# Designing a minibinder against an Hpt domain-containing protein

The target is an Hpt domain-containing protein from unclassified Lachnospiraceae.

Target sequence: MTDLQKERLEGLGVNIEETMERFVENEALYFRCLNKLQDDKNFSLMCDAIEEGTDAGKAFDAAHALKGVSANLGLNKLFNELRVITEVFRAGSMDYDTDNLERLKAAYSEAISTIQTL

Starting binder: MTKKEAEEFVKKLLKLLEEGKEEEVEEELVKKMGKNAYSDAAYLVMKLLLDGDITVEEAVEHIYKARKKASQ

Modelled complex:
Amino acid sequence: MTDLQKERLEGLGVNIEETMERFVENEALYFRCLNKLQDDKNFSLMCDAIEEGTDAGKAFDAAHALKGVSANLGLNKLFNELRVITEVFRAGSMDYDTDNLERLKAAYSEAISTIQTL
Amino acid sequence: MTKKEAEEFVKKLLKLLEEGKEEEVEEELVKKMGKNAYSDAAYLVMKLLLDGDITVEEAVEHIYKARKKASQ
């Protein structure tokens, strides 16, 4: 992993040492898992459920799944925003903080954009 | 766990994933490694294997090493 790649991942909140430990120092494997985020439908499913506004269960399922993947990849900026909104949906509510959703969308977009430069 | 045992374990998990039994795979990983970051990462690795993004040998190597780390 180059110094530039480390810097870019750290910009997403990744702790490189901690994350490499859980992937047993296998950088190539980590990058493959990271790249699969681009194929993960849960962000779009969450956004669709939020737009519909009628089913907190659907919003929860998508947000919770994306939160889990984000945590496992070490994407802590994205994870922290998902953690907050997921609890709103878990409670059966669609009364999320709009600033939370805006930061979540920005963190997701930044993660996808950064992954594409690695 | 030996390398042979890790291979048998990976093949078992892959069969379960092919049958759509994702919760059982998570349970088997937790049973083998504990509920921790190693079992969480190993689940992602098994999904890569299911998708054909890595080989069985690559998954076995990861599972073998991860189990050793988890047993510290």
């Amino acid at each position: 992993m180059t110094d530039l790649q480390k810097e870019r991942l750290e910009g997403l909140g990744v702790n490189i040492e901690e994350t490499m430990e859980r992937f047993v120092e296998n950088e190539a494997l980590y990058f493959r898992c990271l790249n699969k985020l681009q194929d993960d439908k849960n962000f779009s499913l969450m956004c669709d459920a939020i737009e519909e506004g009628t089913d907190a269960g659907k919003a929860f399922d998508a947000a919770h799944a994306l939160k889990g993947v984000s945590a496992n990849l070490g994407l802590n900026k994205l994870f922290n925003e998902l953690r907050v909104i997921t609890e709103v949906f878990r409670a059966g509510s669609m009364d999320y903080d709009t600033d939370n959703l805006e930061r979540l969308k920005a963190a997701y977009s930044e993660a996808i954009s950064t992954i594409q430069t690695l | 766990m030996t390398k042979k045992e890790a291979e048998e374990f990976v093949k078992k998990l892959l069969k379960l994933l092919e049958e759509g039994k994702e919760e059982e795979v998570e349970e088997e990983l937790v049973k083998k490694m504990g509920k921790n970051a190693y079992s969480d990462a190993a689940y992602l690795v098994m999904k890569l294997l299911l998708d054909g993004d890595i080989t069985v040998e690559e998954a076995v190597e990861h599972i073998y090493k991860a189990r050793k780390k988890a047993s510290q």

All structures and binding effects described here are computed, and none has been measured.

## Helix 3 and the loop that follows

The first mutant, A37->K + L44->I, comes out behind the starting design in the prediction. Both mutations, on binder helix 3, add contacts: K37 forms a salt bridge with target E21, and I44 reaches target C33 as well as N72. However, the binder's Y38, A41 and L48 lose their packing on target R22, F23 and R32, respectively, which may outweigh the gains.

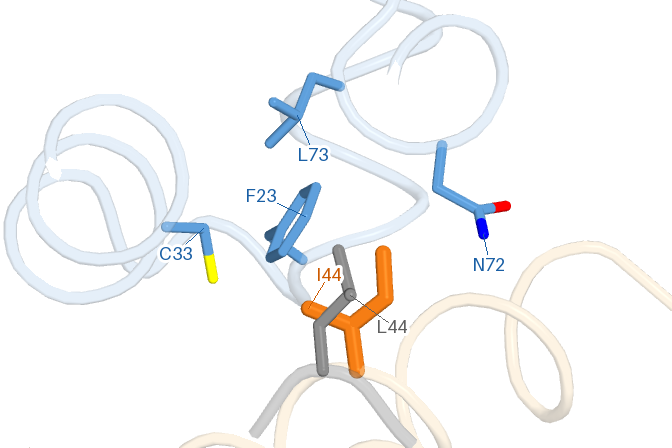
L44->I near target F23, C33, N72 and L73, with the old side chain gray, the new one orange and target residues blue. The close-ups each come from a single predicted structure, whose polar contacts are dashed; only those that persist from model to model count as bonds in the text.

D40->W + D53->L also falls behind. W40 packs on target N72, which the aspartate only grazed. In the loop, L53 keeps the backbone hydrogen bond to target R32 but cannot pair with K36, a plausible cost.

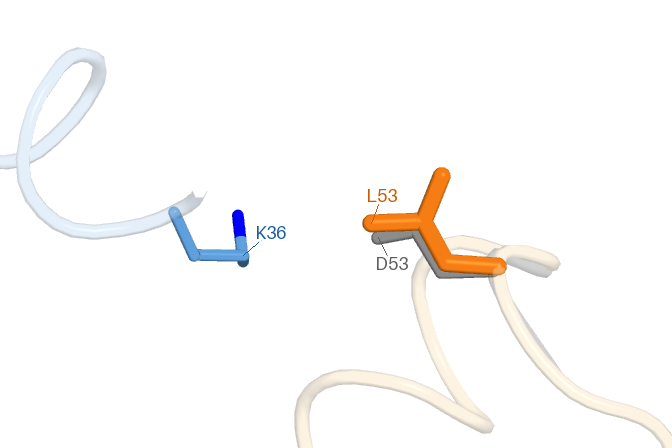
D53->L beside target K36.

With L44->H + D53->F + E58->A, the prediction drops far behind. H44 hydrogen-bonds to target N72, F53 trades its polar contacts for packing around target C33, L37 and V69, and A58 contributes little. The binder shifts, and its Y38 loses target E21. Perhaps the new ring finds its patch at the expense of the other end of the helix.

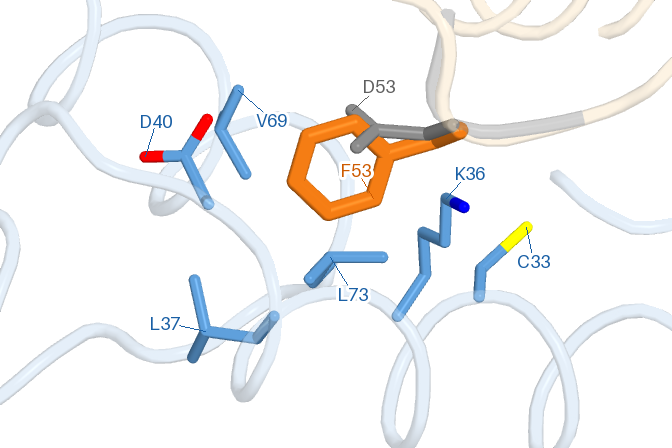
D53->F near target C33, K36, L37 and V69, with the old binder laid onto the new pose.

D40->S + A42->S comes out ahead and becomes the incumbent, the design that subsequent mutants build on and are compared with. S40 still only brushes target N72, and S42 makes no lasting contact. The binder even loses D53's hydrogen bond to target R32 and K69's packing on V24, so the contacts do not explain the gain.

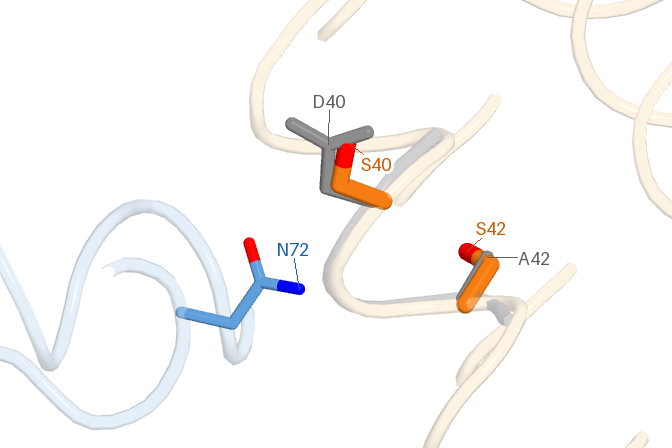
D40->S + A42->S with target N72.

V30->A + L44->E + H62->T lands far behind, with no reliable binding mode predicted. In the incumbent, V30 lies off the interface, L44 rests on target N72, and H62 on helix 4 covers target F23, V24 and L29. Threonine may be too small for that hydrophobic patch, though the mutations cannot be separated here.

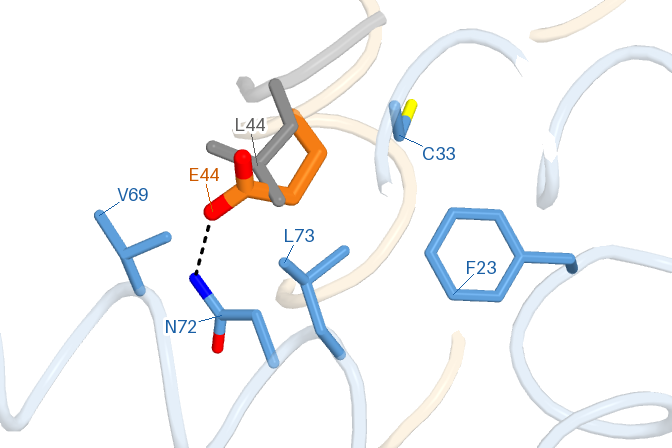
L44->E among target F23, C33, V69 and N72.

The prediction puts D51->K + I54->L far behind too. L54 packs on target L29 and R32 just as isoleucine did, whereas K51 loses the salt bridge to target K36. The charge reversal beside a lysine is the likelier culprit, and packing on target R22 and F23 is also disturbed.

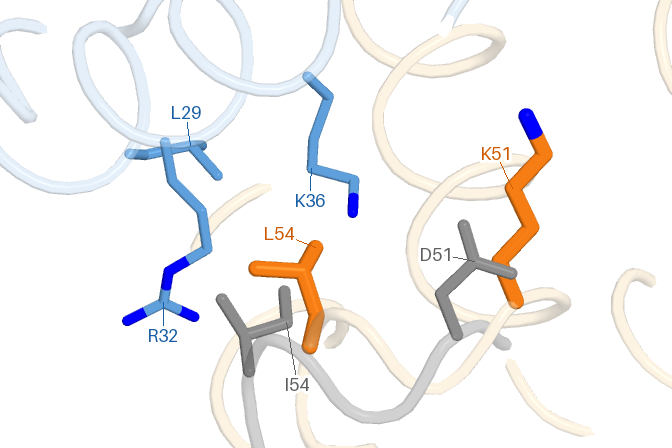
I54->L + D51->K with target L29, R32 and K36.

## The surface around target R22, F23 and V24

E26->K + A41->I + H62->F moves ahead in the prediction and takes over as incumbent. K26 lies away from the target, while I41 keeps alanine's contacts with target R22 and F23 and adds N72. F62 covers target F23, V24 and L29 as histidine did, but its nonpolar ring may suit them better. The gain comes despite some lost packing at binder Y38 and L48.

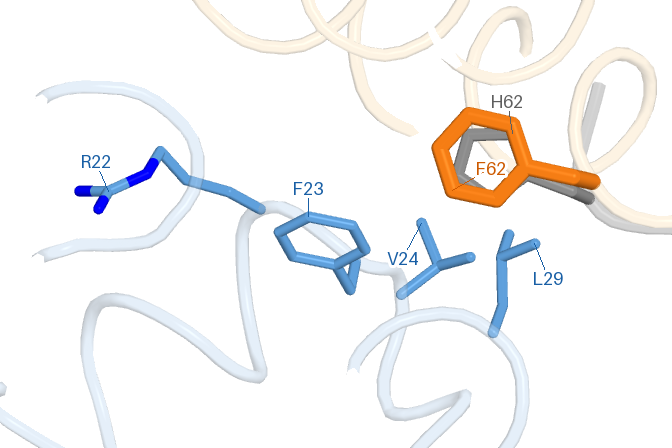
H62->F against target R22, F23, V24 and L29.

I41->A + M46->I + F62->H comes out level, so the incumbent stays. A41 gives up target N72 and H62 gives up V24, but binder Y38 and L48 recover contacts with target E21 and R32. I46 is outside the interface. Since this undoes both interface mutations of the previous mutant, neither can safely be credited with its gain.

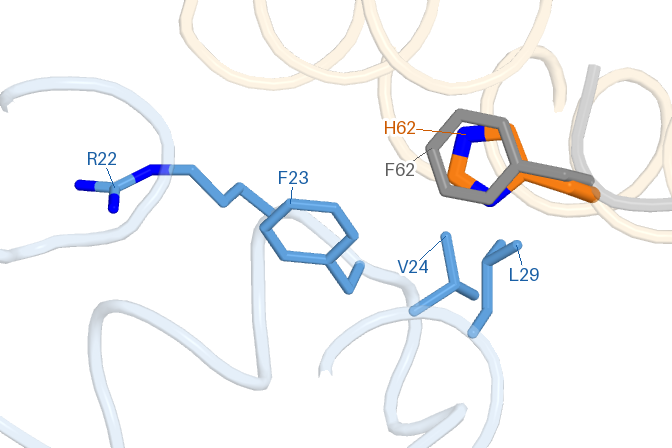
F62->H against target R22, F23, V24 and L29.

Y38->W + D51->S + K69->M finishes behind. Tyrosine packed on target R22, which the bulkier tryptophan merely skims, and S51 cannot maintain the salt bridge to target K36. M69 rests on target V24 as lysine did, so the other two mutations look more responsible.

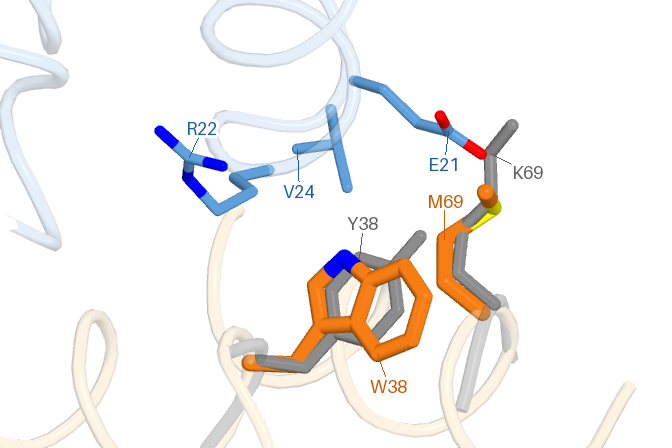
Y38->W + K69->M with target E21, R22 and V24.

N36->Q + I41->A likewise trails the incumbent. Binder position 36 makes no stable contact either way. A41 loses target N72 and binder K65 leaves target V24, while binder Y38 and L44 gain packing. The same alanine was just tolerated in other company, so the cause is unclear.

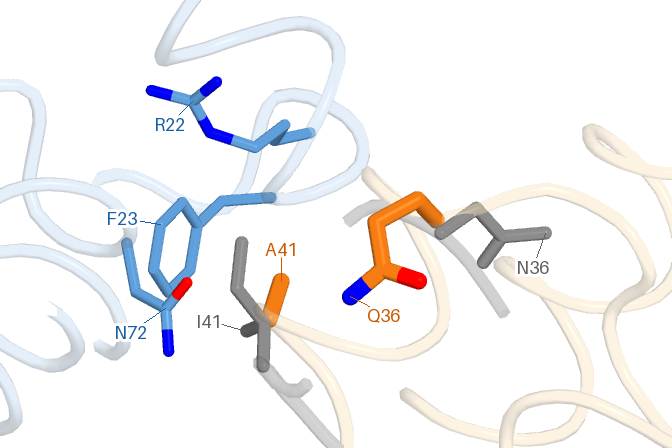
I41->A + N36->Q with target R22, F23 and N72.

## Where helices 3 and 4 meet the target

L48->E + K65->F + A66->L comes out far behind, and the prediction cannot settle on a pose. L48 had packed on target K36, with K65 and, marginally, A66 against V24. Putting a charge in place of the leucine while crowding V24 with larger side chains could disrupt both ends of the site.

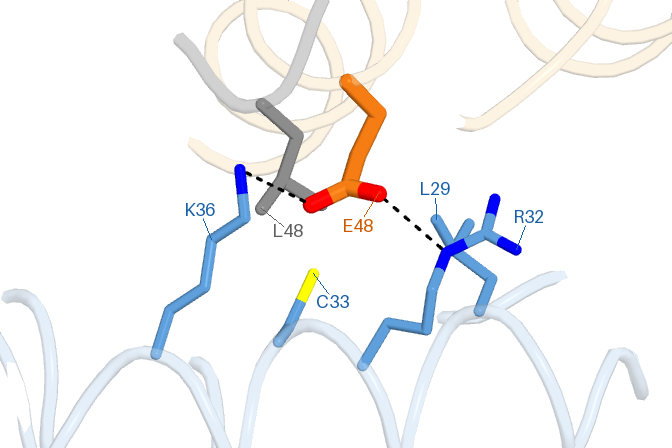
L48->E near target L29, R32, C33 and K36.

I41->F + L48->V + K65->L is also far behind, again without a dependable pose. Phenylalanine may not fit where I41 sat between target R22, F23 and N72, and valine shortens the reach toward target K36. As before, the lysine on target V24 is replaced too, so blame cannot be assigned.

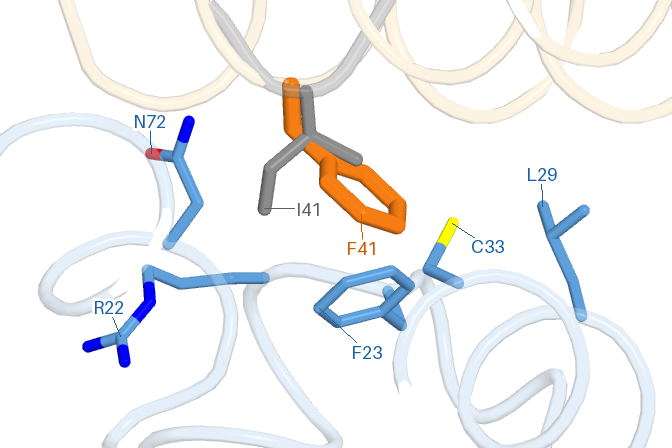
I41->F near target R22, F23 and N72, with the mutant laid onto the incumbent's pose.

For A37->R + D51->V + I54->L, the prediction is behind the incumbent. R37 still packs on target R22 but brings a like charge close to it, and V51 forfeits the salt bridge to target K36. Those electrostatic costs probably outweigh the contact L54 adds with target R32.

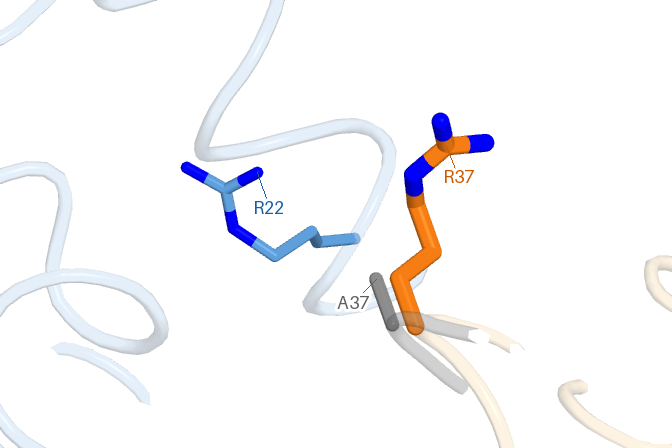
A37->R beside target R22.

V10->A + L44->E draws level, leaving the incumbent in place. Position 10, on helix 1, does not touch the target, and E44 gives up leucine's packing on target N72. That contact appears dispensable, which suggests glutamate alone does not account for the collapse seen with V30->A and H62->T.

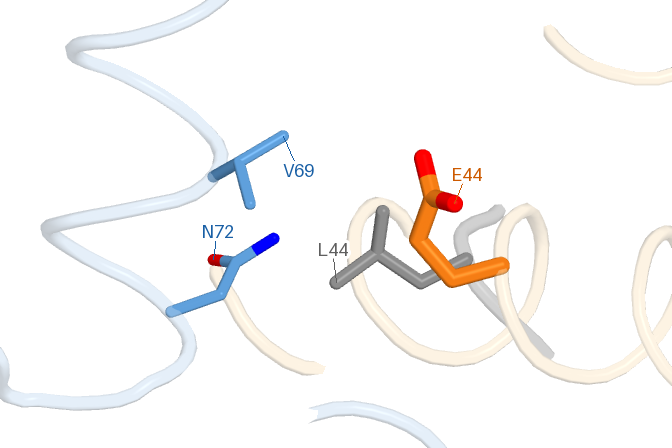
L44->E near target V69 and N72.

A37->Q + D53->Y + K69->M falls far behind in the prediction. Q37 and M69 keep their respective contacts with target R22 and V24. Y53 gains a hydrogen bond to target D39 but loses the one to R32 and the salt bridge to K36, both of which D53 makes in this incumbent. Binder Y38 and K65 also lose packing, so the damage seems to spread beyond the loop.

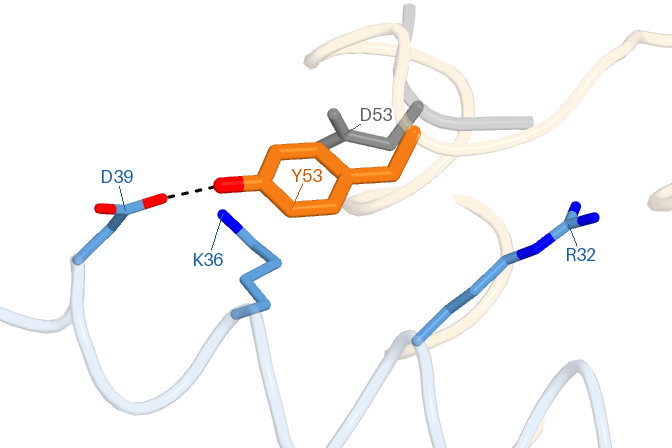
D53->Y with target R32, K36 and D39.

Y38->N + I41->F ends up far behind, with no trustworthy pose. Asparagine removes the ring that lay on target R22, and phenylalanine adds bulk next to target F23. Both mutants carrying F41 lose their pose, consistent with limited room there, though neither isolates it.

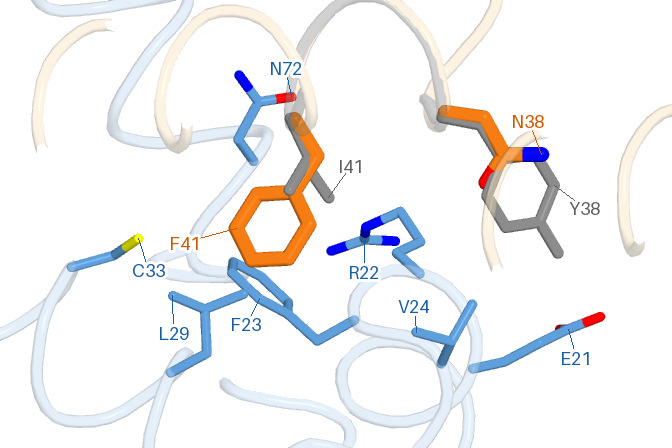
I41->F + Y38->N near target E21, R22, F23 and N72, with the mutant laid onto the incumbent's pose.

## The side facing target C33, V69 and N72

The prediction leaves V45->M + D53->Y far behind. M45 packs on target L29 as valine did. Y53 spreads over target C33, K36, L37 and V69 and hydrogen-bonds to the target's D40, but the aspartate's polar contacts go, as does binder Y38's packing on target R22. Once again, broader contact at position 53 does not appear to pay.

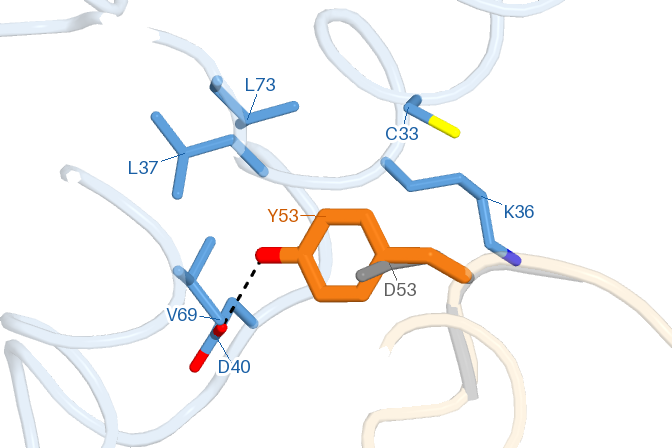
D53->Y near target C33, K36, L37, D40 and V69, with the old binder laid onto the new pose.

M33->L + L44->E ties with the incumbent and is not kept. Binder position 33 is off the interface, and E44 only grazes target V69 and N72. The glutamate again seems tolerated without being put to use.

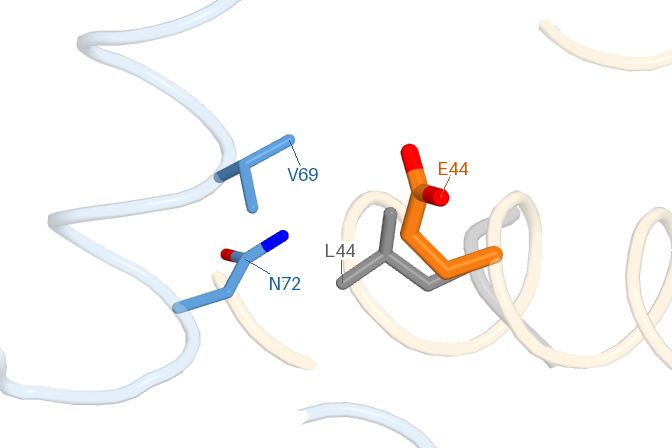
L44->E beside target V69 and N72.

S40->G + I41->A + L44->E comes out ahead in the prediction and becomes the incumbent. G40 makes a backbone hydrogen bond to target N72. E44 now hydrogen-bonds to N72 as well and packs on target C33 and V69. A41 retains target R22 and F23, while binder Y38 regains target E21 and L48 regains R32 and C33. Smaller side chains at 40 and 41 may let the helix settle close enough to engage the glutamate, but the credit belongs to the combination.

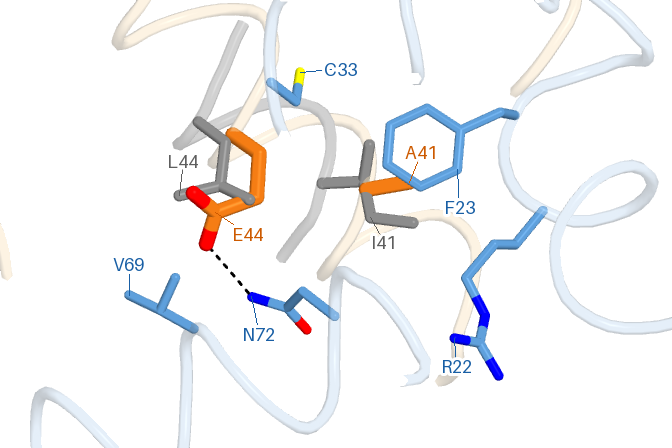
I41->A + L44->E with target R22, F23, C33, V69 and N72.

## What the target wants

That mutant is the best of the run, far ahead of the starting design in the prediction and with a confidently modelled interface. Relative to the start, it carries E26->K + D40->G + A42->S + L44->E + H62->F.

Final binder: MTKKEAEEFVKKLLKLLEEGKEEEVKEELVKKMGKNAYSGASYEVMKLLLDGDITVEEAVEFIYKARKKASQ

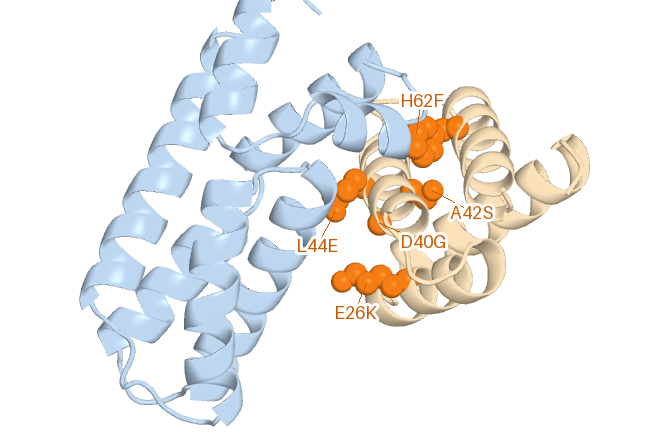
The final complex, with the target pale blue, the binder pale orange and side chains that differ from the start as orange spheres.

The predictions favor a binder whose helix 3 lies close against the target. That means a small A37 on target R22, Y38 packing there and hydrogen-bonding to target E21, and G40 and A41 together with E44 around target F23 and N72. Binder V45, L48 and I54 supply aliphatic packing along target L29, R32, C33 and K36. On helix 4, F62 covers target F23, V24 and L29, where histidine also serves, and K65 rests on V24.

The predictions also favor aspartate at binder 51, paired with target K36, and at 53, although the final D53 keeps only its backbone bond to target R32. Every mutant replacing either comes out behind. They disfavor positive charge at binder 37 or 51, aromatic rings at 41 or 53, and replacing Y38 or L48. These preferences are inferred from combined mutations, but they suggest that new contacts help little when they unseat the rest of the helix.